Side-chain requirements of a minibinder against ThiS

A protein surface that mixes exposed leucines and valines with acidic side chains and open backbone groups poses a double problem: a binder must cover the nonpolar atoms while giving the polar ones partners to replace water. The target here, thiamine biosynthesis protein ThiS from the TACK group, presents such a surface to a 90-residue minibinder. All structures are computed, and each effect comes from comparing predicted interfaces rather than from measurement.

Target sequence: MHIKFKLYFASFLPMPAKRNVKVKVVFWDGRKEEIIVSARTRIMDILKKYNLNLEAVLCLLNSQLVTEDEEIVENSELKILSVVSGG

Starting binder sequence: PPSYEGLSPEERELAETPPGRMAANQLENFIAAFQRHHPNVSPERLARRTDRAARAIIRSMEFNPQQAEVVRKMARNMRDEAVRRVRAAQ

Structure prediction before any mutation:
Amino acid sequence: MHIKFKLYFASFLPMPAKRNVKVKVVFWDGRKEEIIVSARTRIMDILKKYNLNLEAVLCLLNSQLVTEDEEIVENSELKILSVVSGG
Amino acid sequence: PPSYEGLSPEERELAETPPGRMAANQLENFIAAFQRHHPNVSPERLARRTDRAARAIIRSMEFNPQQAEVVRKMARNMRDEAVRRVRAAQ
């Protein structure tokens, strides 16, 4: 049934929808947010969205220390640590 | 390994535990990835980012004081090695 509704659009439909992933963002103060981003979104793009200085933070992606150049490719936890306040 | 320089026998034993090996592996991987993405990084920036990574690992893995000191010593050894290589390539 749903296919017939889409038939006249099928020959003109855009490219397949991008895959989205859910990211649980945990901040240094314990604040937590869930966001949805397209797959292969870079961590730096998420940090820029939050107006975070890339030199001032470090990131754990699923408990693994990563650089901000890494891409999110699956539902993940991103823990953002502040490192400019010292030890 | 060079990261064990200056460790006592007791400290080497802590470095060889699974948490100690995981911390060392994460630091090595971070340094390598950082340099790959920043091939012209200054020695000073490389050292600063390595020191920050070590602090983040110690905090995130909730090491006790003995474990944390071992990780700090290994991080300093890895930092100094990485800095030396960058300076030699200049």

The binder uses its second and third helices. On helix 2, Gln26, Phe30, Phe34 and His37 follow the target loop from Ser63 to Asp69. On helix 3, Ala56 and Ile57 meet target Leu58 and Leu65, while arginines reach acidic side chains and backbone groups. Each mutant is made from, and compared with, the template, meaning the best design so far.

Phe30Val reduces predicted binding. In the template, the ring lies against target Leu58, Leu65, Val66 and Thr67, bridging a strand and the loop. The mutant cannot be placed reliably on the target, probably because valine is too short to span this patch.

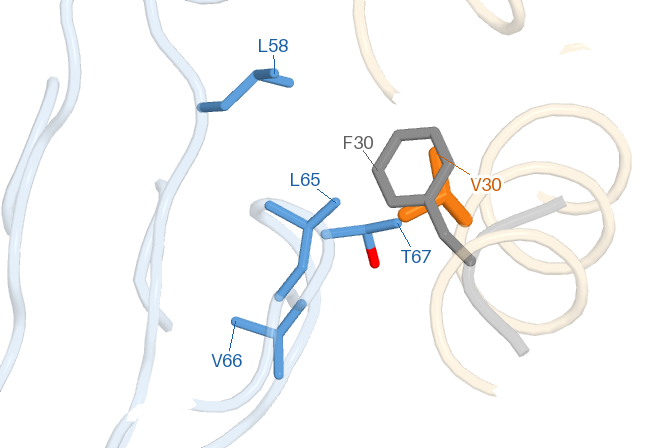
Phe30Val beside target Leu58, Leu65, Val66 and Thr67, with the old side chain in gray, the new one in orange and target residues in blue. Each close-up shows one of several predicted models, with close polar atoms joined by dashes; the discussion ignores those that don't recur across predictions.

Phe34Gln is predicted to impair binding. One helical turn beyond Phe30, binder Phe34 rests on target Thr67. With glutamine the binding geometry becomes uncertain, which suggests that a flexible amide is a poor substitute for a flat ring over the threonine.

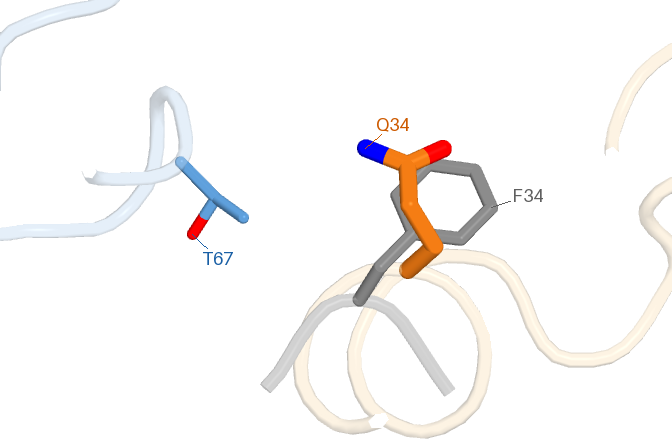
Phe34Gln with target Thr67.

The double mutation Gln26Met/Ala56Asn is computed to be unfavorable. Binder Gln26 hydrogen bonds to the backbone of target Ser63 and contacts Gln64, while binder Ala56 sits against target Leu58. Methionine cannot donate that bond, and asparagine brings a polar group to a nonpolar contact. Either could be responsible, and the mutant gives no dependable complex to inspect.

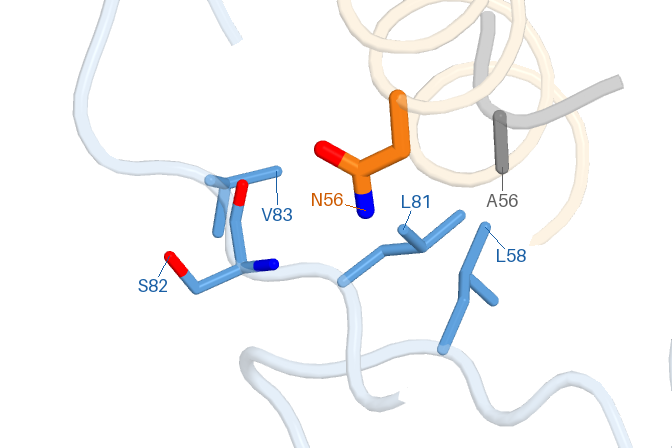
Ala56Asn with target Leu58, Leu81, Ser82 and Val83.

Ala53Ile is expected to reduce affinity. This helix 3 alanine only grazes target Leu58 and Leu65, so a larger hydrophobic residue might seem to offer more contact. Instead, the mutant has no well-defined placement, perhaps because the gap is too narrow for a branched side chain.

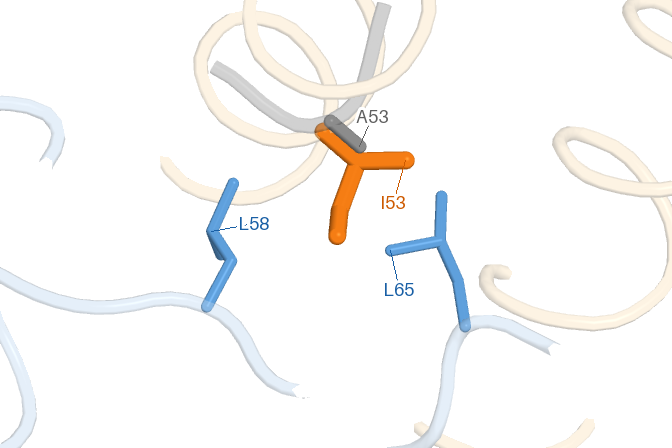
Ala53Ile with target Leu58 and Leu65.

With Ala33Gly, predicted binding is reduced. The alanine makes only marginal contact with target Thr67, which does little to explain why the mutant docks so uncertainly. Glycine may instead loosen helix 2 between the two phenylalanines.

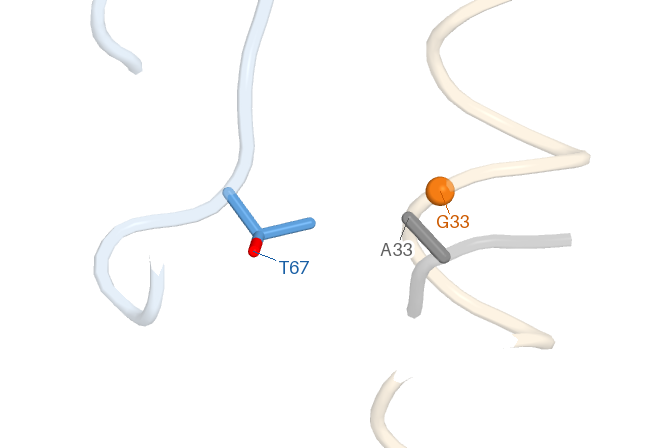
Ala33Gly with target Thr67.

Ser60Leu leaves predicted binding essentially unchanged. The binder's serine, on helix 3, scarcely reaches the target's Leu60, whereas the new leucine lies against it. Added nonpolar contact alone appears to be worth little here, and the starting design remains the template.

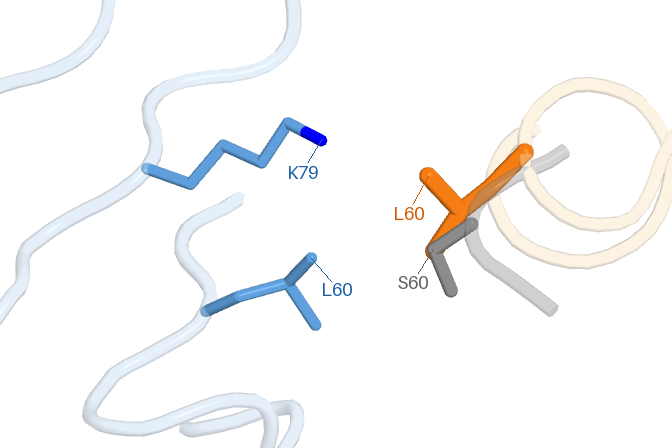
Binder Ser60Leu with target Leu60 and Lys79.

Arg52Glu is expected to enhance affinity greatly. The arginine, on helix 3, hydrogen bonds to the backbone of target Glu55 and contacts Val83, and glutamate keeps only the valine contact. Binder Arg49 now bonds to the backbone of target Glu55 and Val57, while binder Arg59 loses its bond to the backbone of target Ser82. The gain probably reflects better seating of Arg49 in this background, since the glutamate forms no bond of its own to the target. This mutant becomes the template.

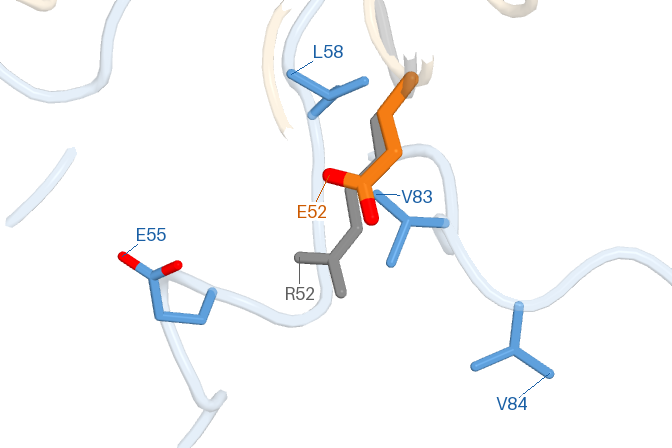
Arg52Glu with target Glu55, Leu58, Val83 and Val84.

Ala33Arg is expected to hurt binding. Where alanine brushes target Thr67, arginine extends toward Leu65, Val66 and Glu70 as well, but its contacts are all glancing and it forms no salt bridge. A long charged side chain may be confined here without compensation.

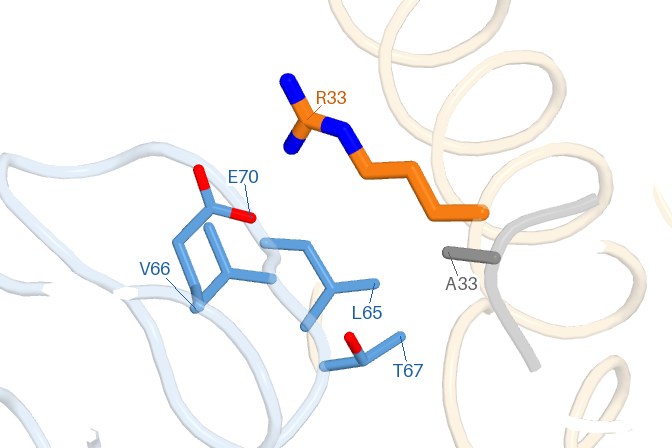
Ala33Arg with target Leu65, Val66, Thr67 and Glu70.

Phe34His/Ala53Tyr is computed to be strongly unfavorable. In this template, binder Phe34 only lightly touches target Thr67, as binder Ala53 does target Leu58 and Leu65. No reliable complex emerges for the mutant. Crowding by tyrosine would agree with the Ala53Ile result, but the more polar ring at position 34 may also contribute.

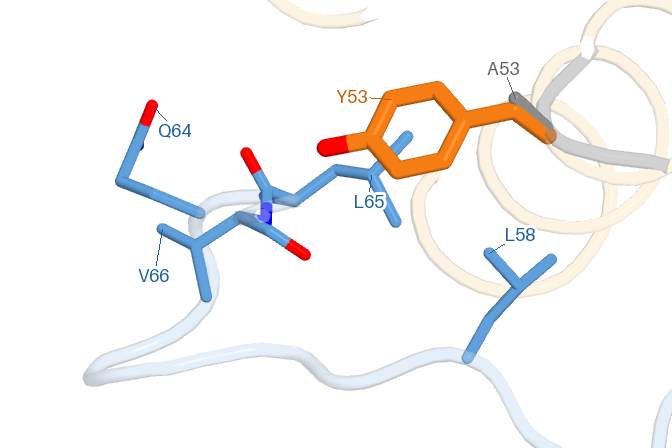
Ala53Tyr, laid onto the earlier design's pose, with target Leu58, Gln64, Leu65 and Val66.

Gln26Met on its own sharply reduces predicted binding. Here the glutamine lies along target Gln64 and hydrogen bonds to the backbone of Leu65. Methionine has a similar length but no amide, and the mutant lacks a settled position, suggesting that polar contact with the loop backbone helps to locate helix 2.

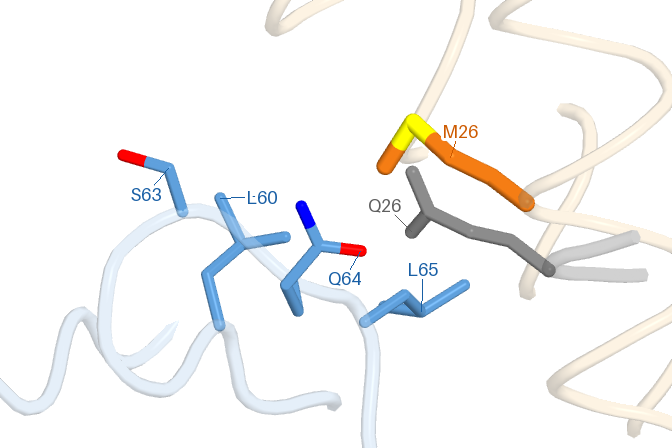
Gln26Met with target Leu60, Ser63, Gln64 and Leu65.

Phe30Ile/Ala53Leu is predicted to impair binding severely. Both binder positions face target Leu58 and Leu65, so the pair shifts bulk from helix 2 to helix 3 over the same patch. The resulting arrangement is uncertain. Leucine apparently cannot make up for the lost ring and may itself crowd the site, although the two effects are not separated.

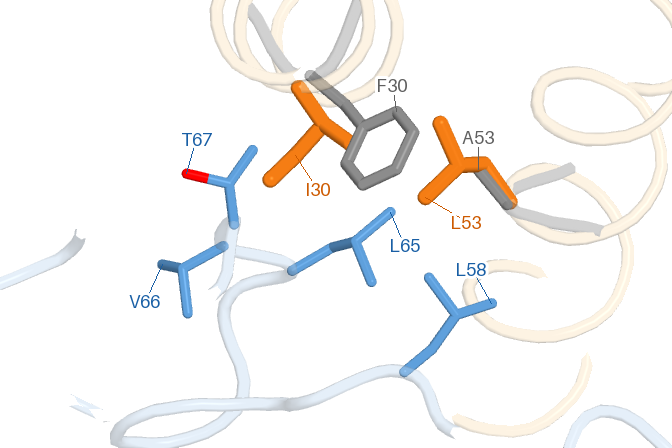
Phe30Ile/Ala53Leu, laid onto the earlier design's pose, with target Leu58, Leu65, Val66 and Thr67.

Ser60His improves predicted binding. Histidine settles against the target's Leu60, which serine hardly reaches. Elsewhere, binder His38 gains a hydrogen bond to target Asp69, and binder Arg49 comes into contact with target Leu58. Because leucine reaches the same target residue without benefit, the advantage may lie in the flat, polar ring or in small adjustments across the interface. The mutation joins Arg52Glu in the template.

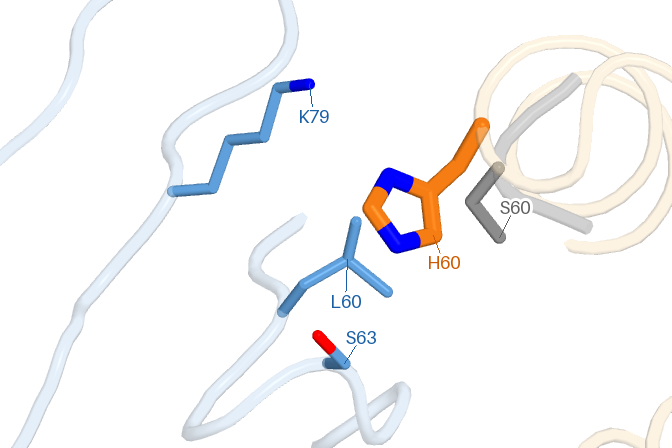
Binder Ser60His with target Leu60, Ser63 and Lys79.

Glu52Arg/Ala53Gly is computed to be favorable. The restored arginine regains its bond to the backbone of target Glu55 and keeps the Val83 contact, while glycine, like alanine, only skims target Leu58 and Leu65. Farther along helix 3, binder Arg55 bonds to the backbone of target Val83, binder Ala56 meets target Leu58, and binder His60 hydrogen bonds to target Lys79.

Removing a methyl group may let the helix settle closer, so that binder Arg49 and Arg52 can both engage the target backbone. Glycine is not tested alone, however, and the credit belongs to the pair. Both mutations are carried forward, giving a template with Arg52, Gly53 and His60.

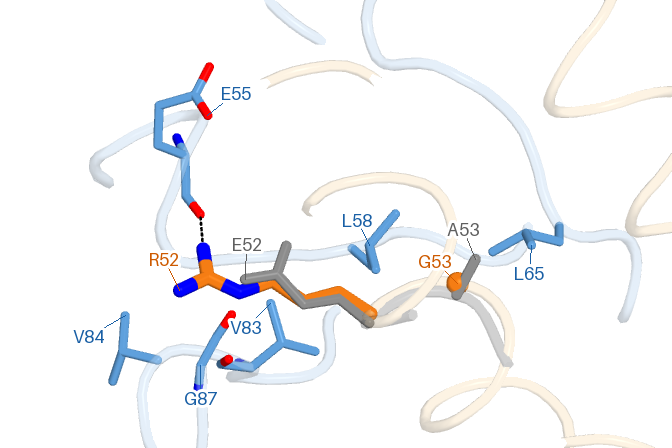
Glu52Arg/Ala53Gly with target Glu55, Leu58, Leu65, Val83, Val84 and Gly87.

Predicted binding is greatly reduced by Phe30Leu. Leucine keeps the ring's contact with target Leu65 but loses Leu58, Val66 and Thr67. Binder Arg49 also loses its bond to the backbone of target Val57, and binder His60 shifts its packing from target Ser63 to Lys79 and Leu81. New contact between binder Gln26 and target Leu65 does not compensate. As with valine, hydrophobicity seems insufficient without the breadth of the ring.

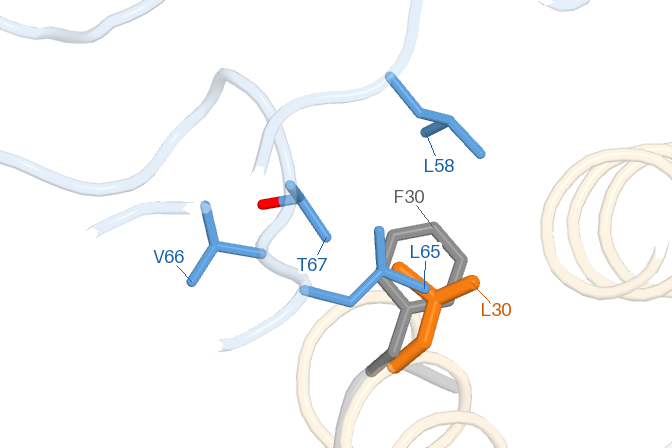
Phe30Leu with target Leu58, Leu65, Val66 and Thr67.

Arg59Glu is computed to be about neutral. The arginine has only faint contact with target Leu81 and Ser82, and glutamate just reaches Leu81, while binder Arg49 adds contact with target Glu55. Tolerance of a charge reversal suggests that position 59 is peripheral. The template stays as it is.

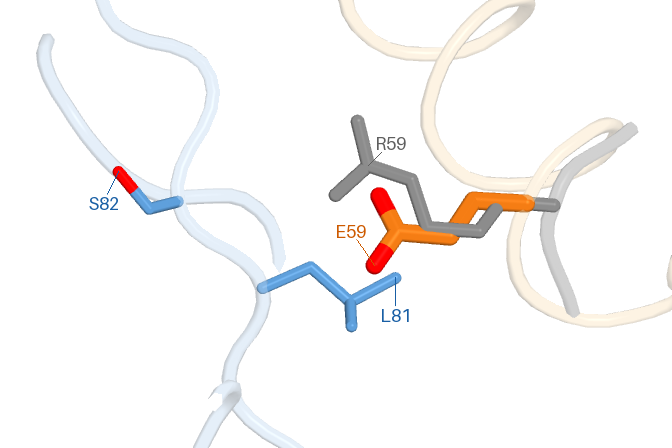
Arg59Glu with target Leu81 and Ser82.

Gln26Leu is expected to reduce affinity substantially. The template's glutamine hydrogen bonds to the backbone of target Ser63 and Leu65 while resting against Gln64. Leucine can form neither bond, and its complex cannot be modelled with confidence. Together with the methionine result, this points to the amide as the important feature.

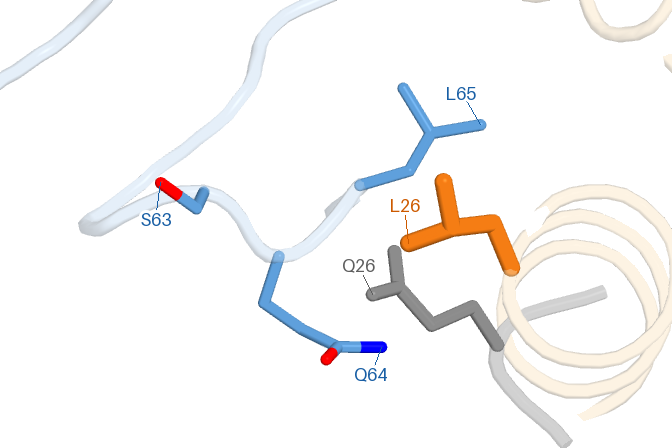
Gln26Leu with target Ser63, Gln64 and Leu65.

Phe30Leu/Arg49Glu is predicted to impair binding heavily. Leucine here retains target Leu65, Val66 and Thr67 but loses Leu58. Binder Arg49 forms a salt bridge with target Glu68, bonds to the backbone of Glu55 and Val57, and lies against Leu58, whereas glutamate makes no lasting contact and is probably repelled. Binder Arg36 and His37 gain polar contacts with target Glu70, but binder His60 loses its packing with target Ser63 and its bond to Lys79. Since Phe30Leu alone is already very damaging, the cost of the charge reversal cannot be isolated.

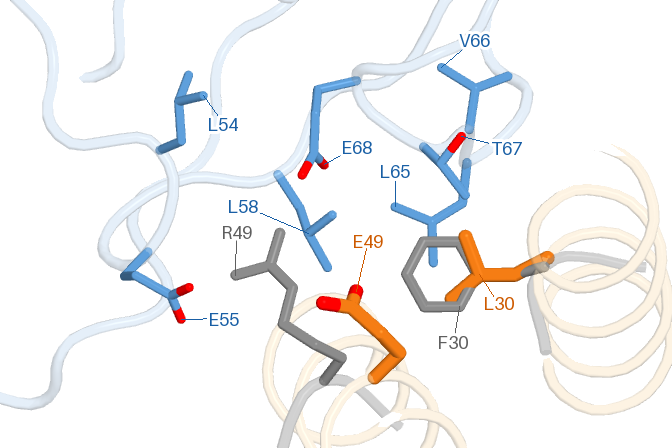
Phe30Leu/Arg49Glu with target Leu54, Glu55, Leu58, Leu65, Val66, Thr67 and Glu68.

Leu27Phe/Ala56Leu is expected to hurt binding badly. On helix 2, phenylalanine loses the slight contact that binder Leu27 has with target Leu65. At position 56, leucine extends beyond target Leu58 to Val57, Leu81, Ser82 and Val83, and neighboring residues add some packing. However, binder Arg49 parts from target Leu58, and binder Arg52 and Arg55 lose their respective packing and hydrogen bond with target Val83. The leucine may wedge helix 3 out of position, or the phenylalanine may disturb the binder's own packing.

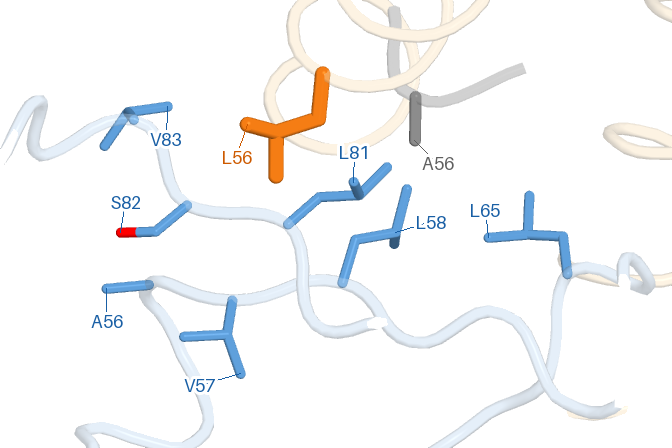
Binder Ala56Leu with target Ala56, Val57, Leu58, Leu65, Leu81, Ser82 and Val83.

The best design overall is the template produced by Glu52Arg/Ala53Gly. Because position 52 returns to arginine, it differs from the start only by Ala53Gly/Ser60His. Its predicted binding is greatly improved over the start, and its interface is modelled with confidence.

Final binder sequence: PPSYEGLSPEERELAETPPGRMAANQLENFIAAFQRHHPNVSPERLARRTDRGARAIIRHMEFNPQQAEVVRKMARNMRDEAVRRVRAAQ

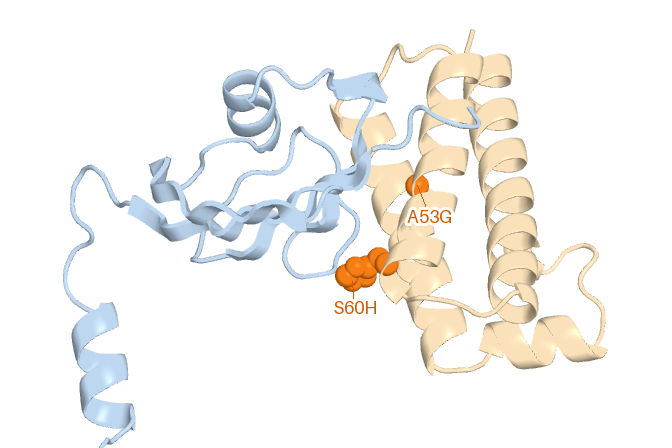
The final complex, with the target in pale blue, the binder in pale orange and the side chains that differ from the start as orange spheres.

Against this target, the predictions favor a broad aromatic ring at binder position 30, covering target Leu58 and the loop from Leu65 to Thr67, and a glutamine at position 26 to bond with the loop backbone. Phenylalanine at 34 and alanine at 33 support the same helix. On helix 3, they favor small residues facing target Leu58, with glycine at 53 and alanine at 56 in the best design, and histidine at 60, which can both pack and hydrogen bond. Around this center, binder Arg45 and Arg49 pair with target Glu55 and Glu68, and binder Arg49, Arg52 and Arg55 engage exposed backbone. The preferred charge at 52 appears to depend on its neighbors, while 59 tolerates either sign.

The predictions argue against aliphatic replacements for Phe30, nonpolar replacements for Gln26, and added bulk at 53. Larger residues at 56 and an acid at 49 also look unfavorable, although that evidence comes only from double mutants. Overall, a close fit that preserves hydrogen bonds to the target backbone is favored over extra hydrophobic bulk.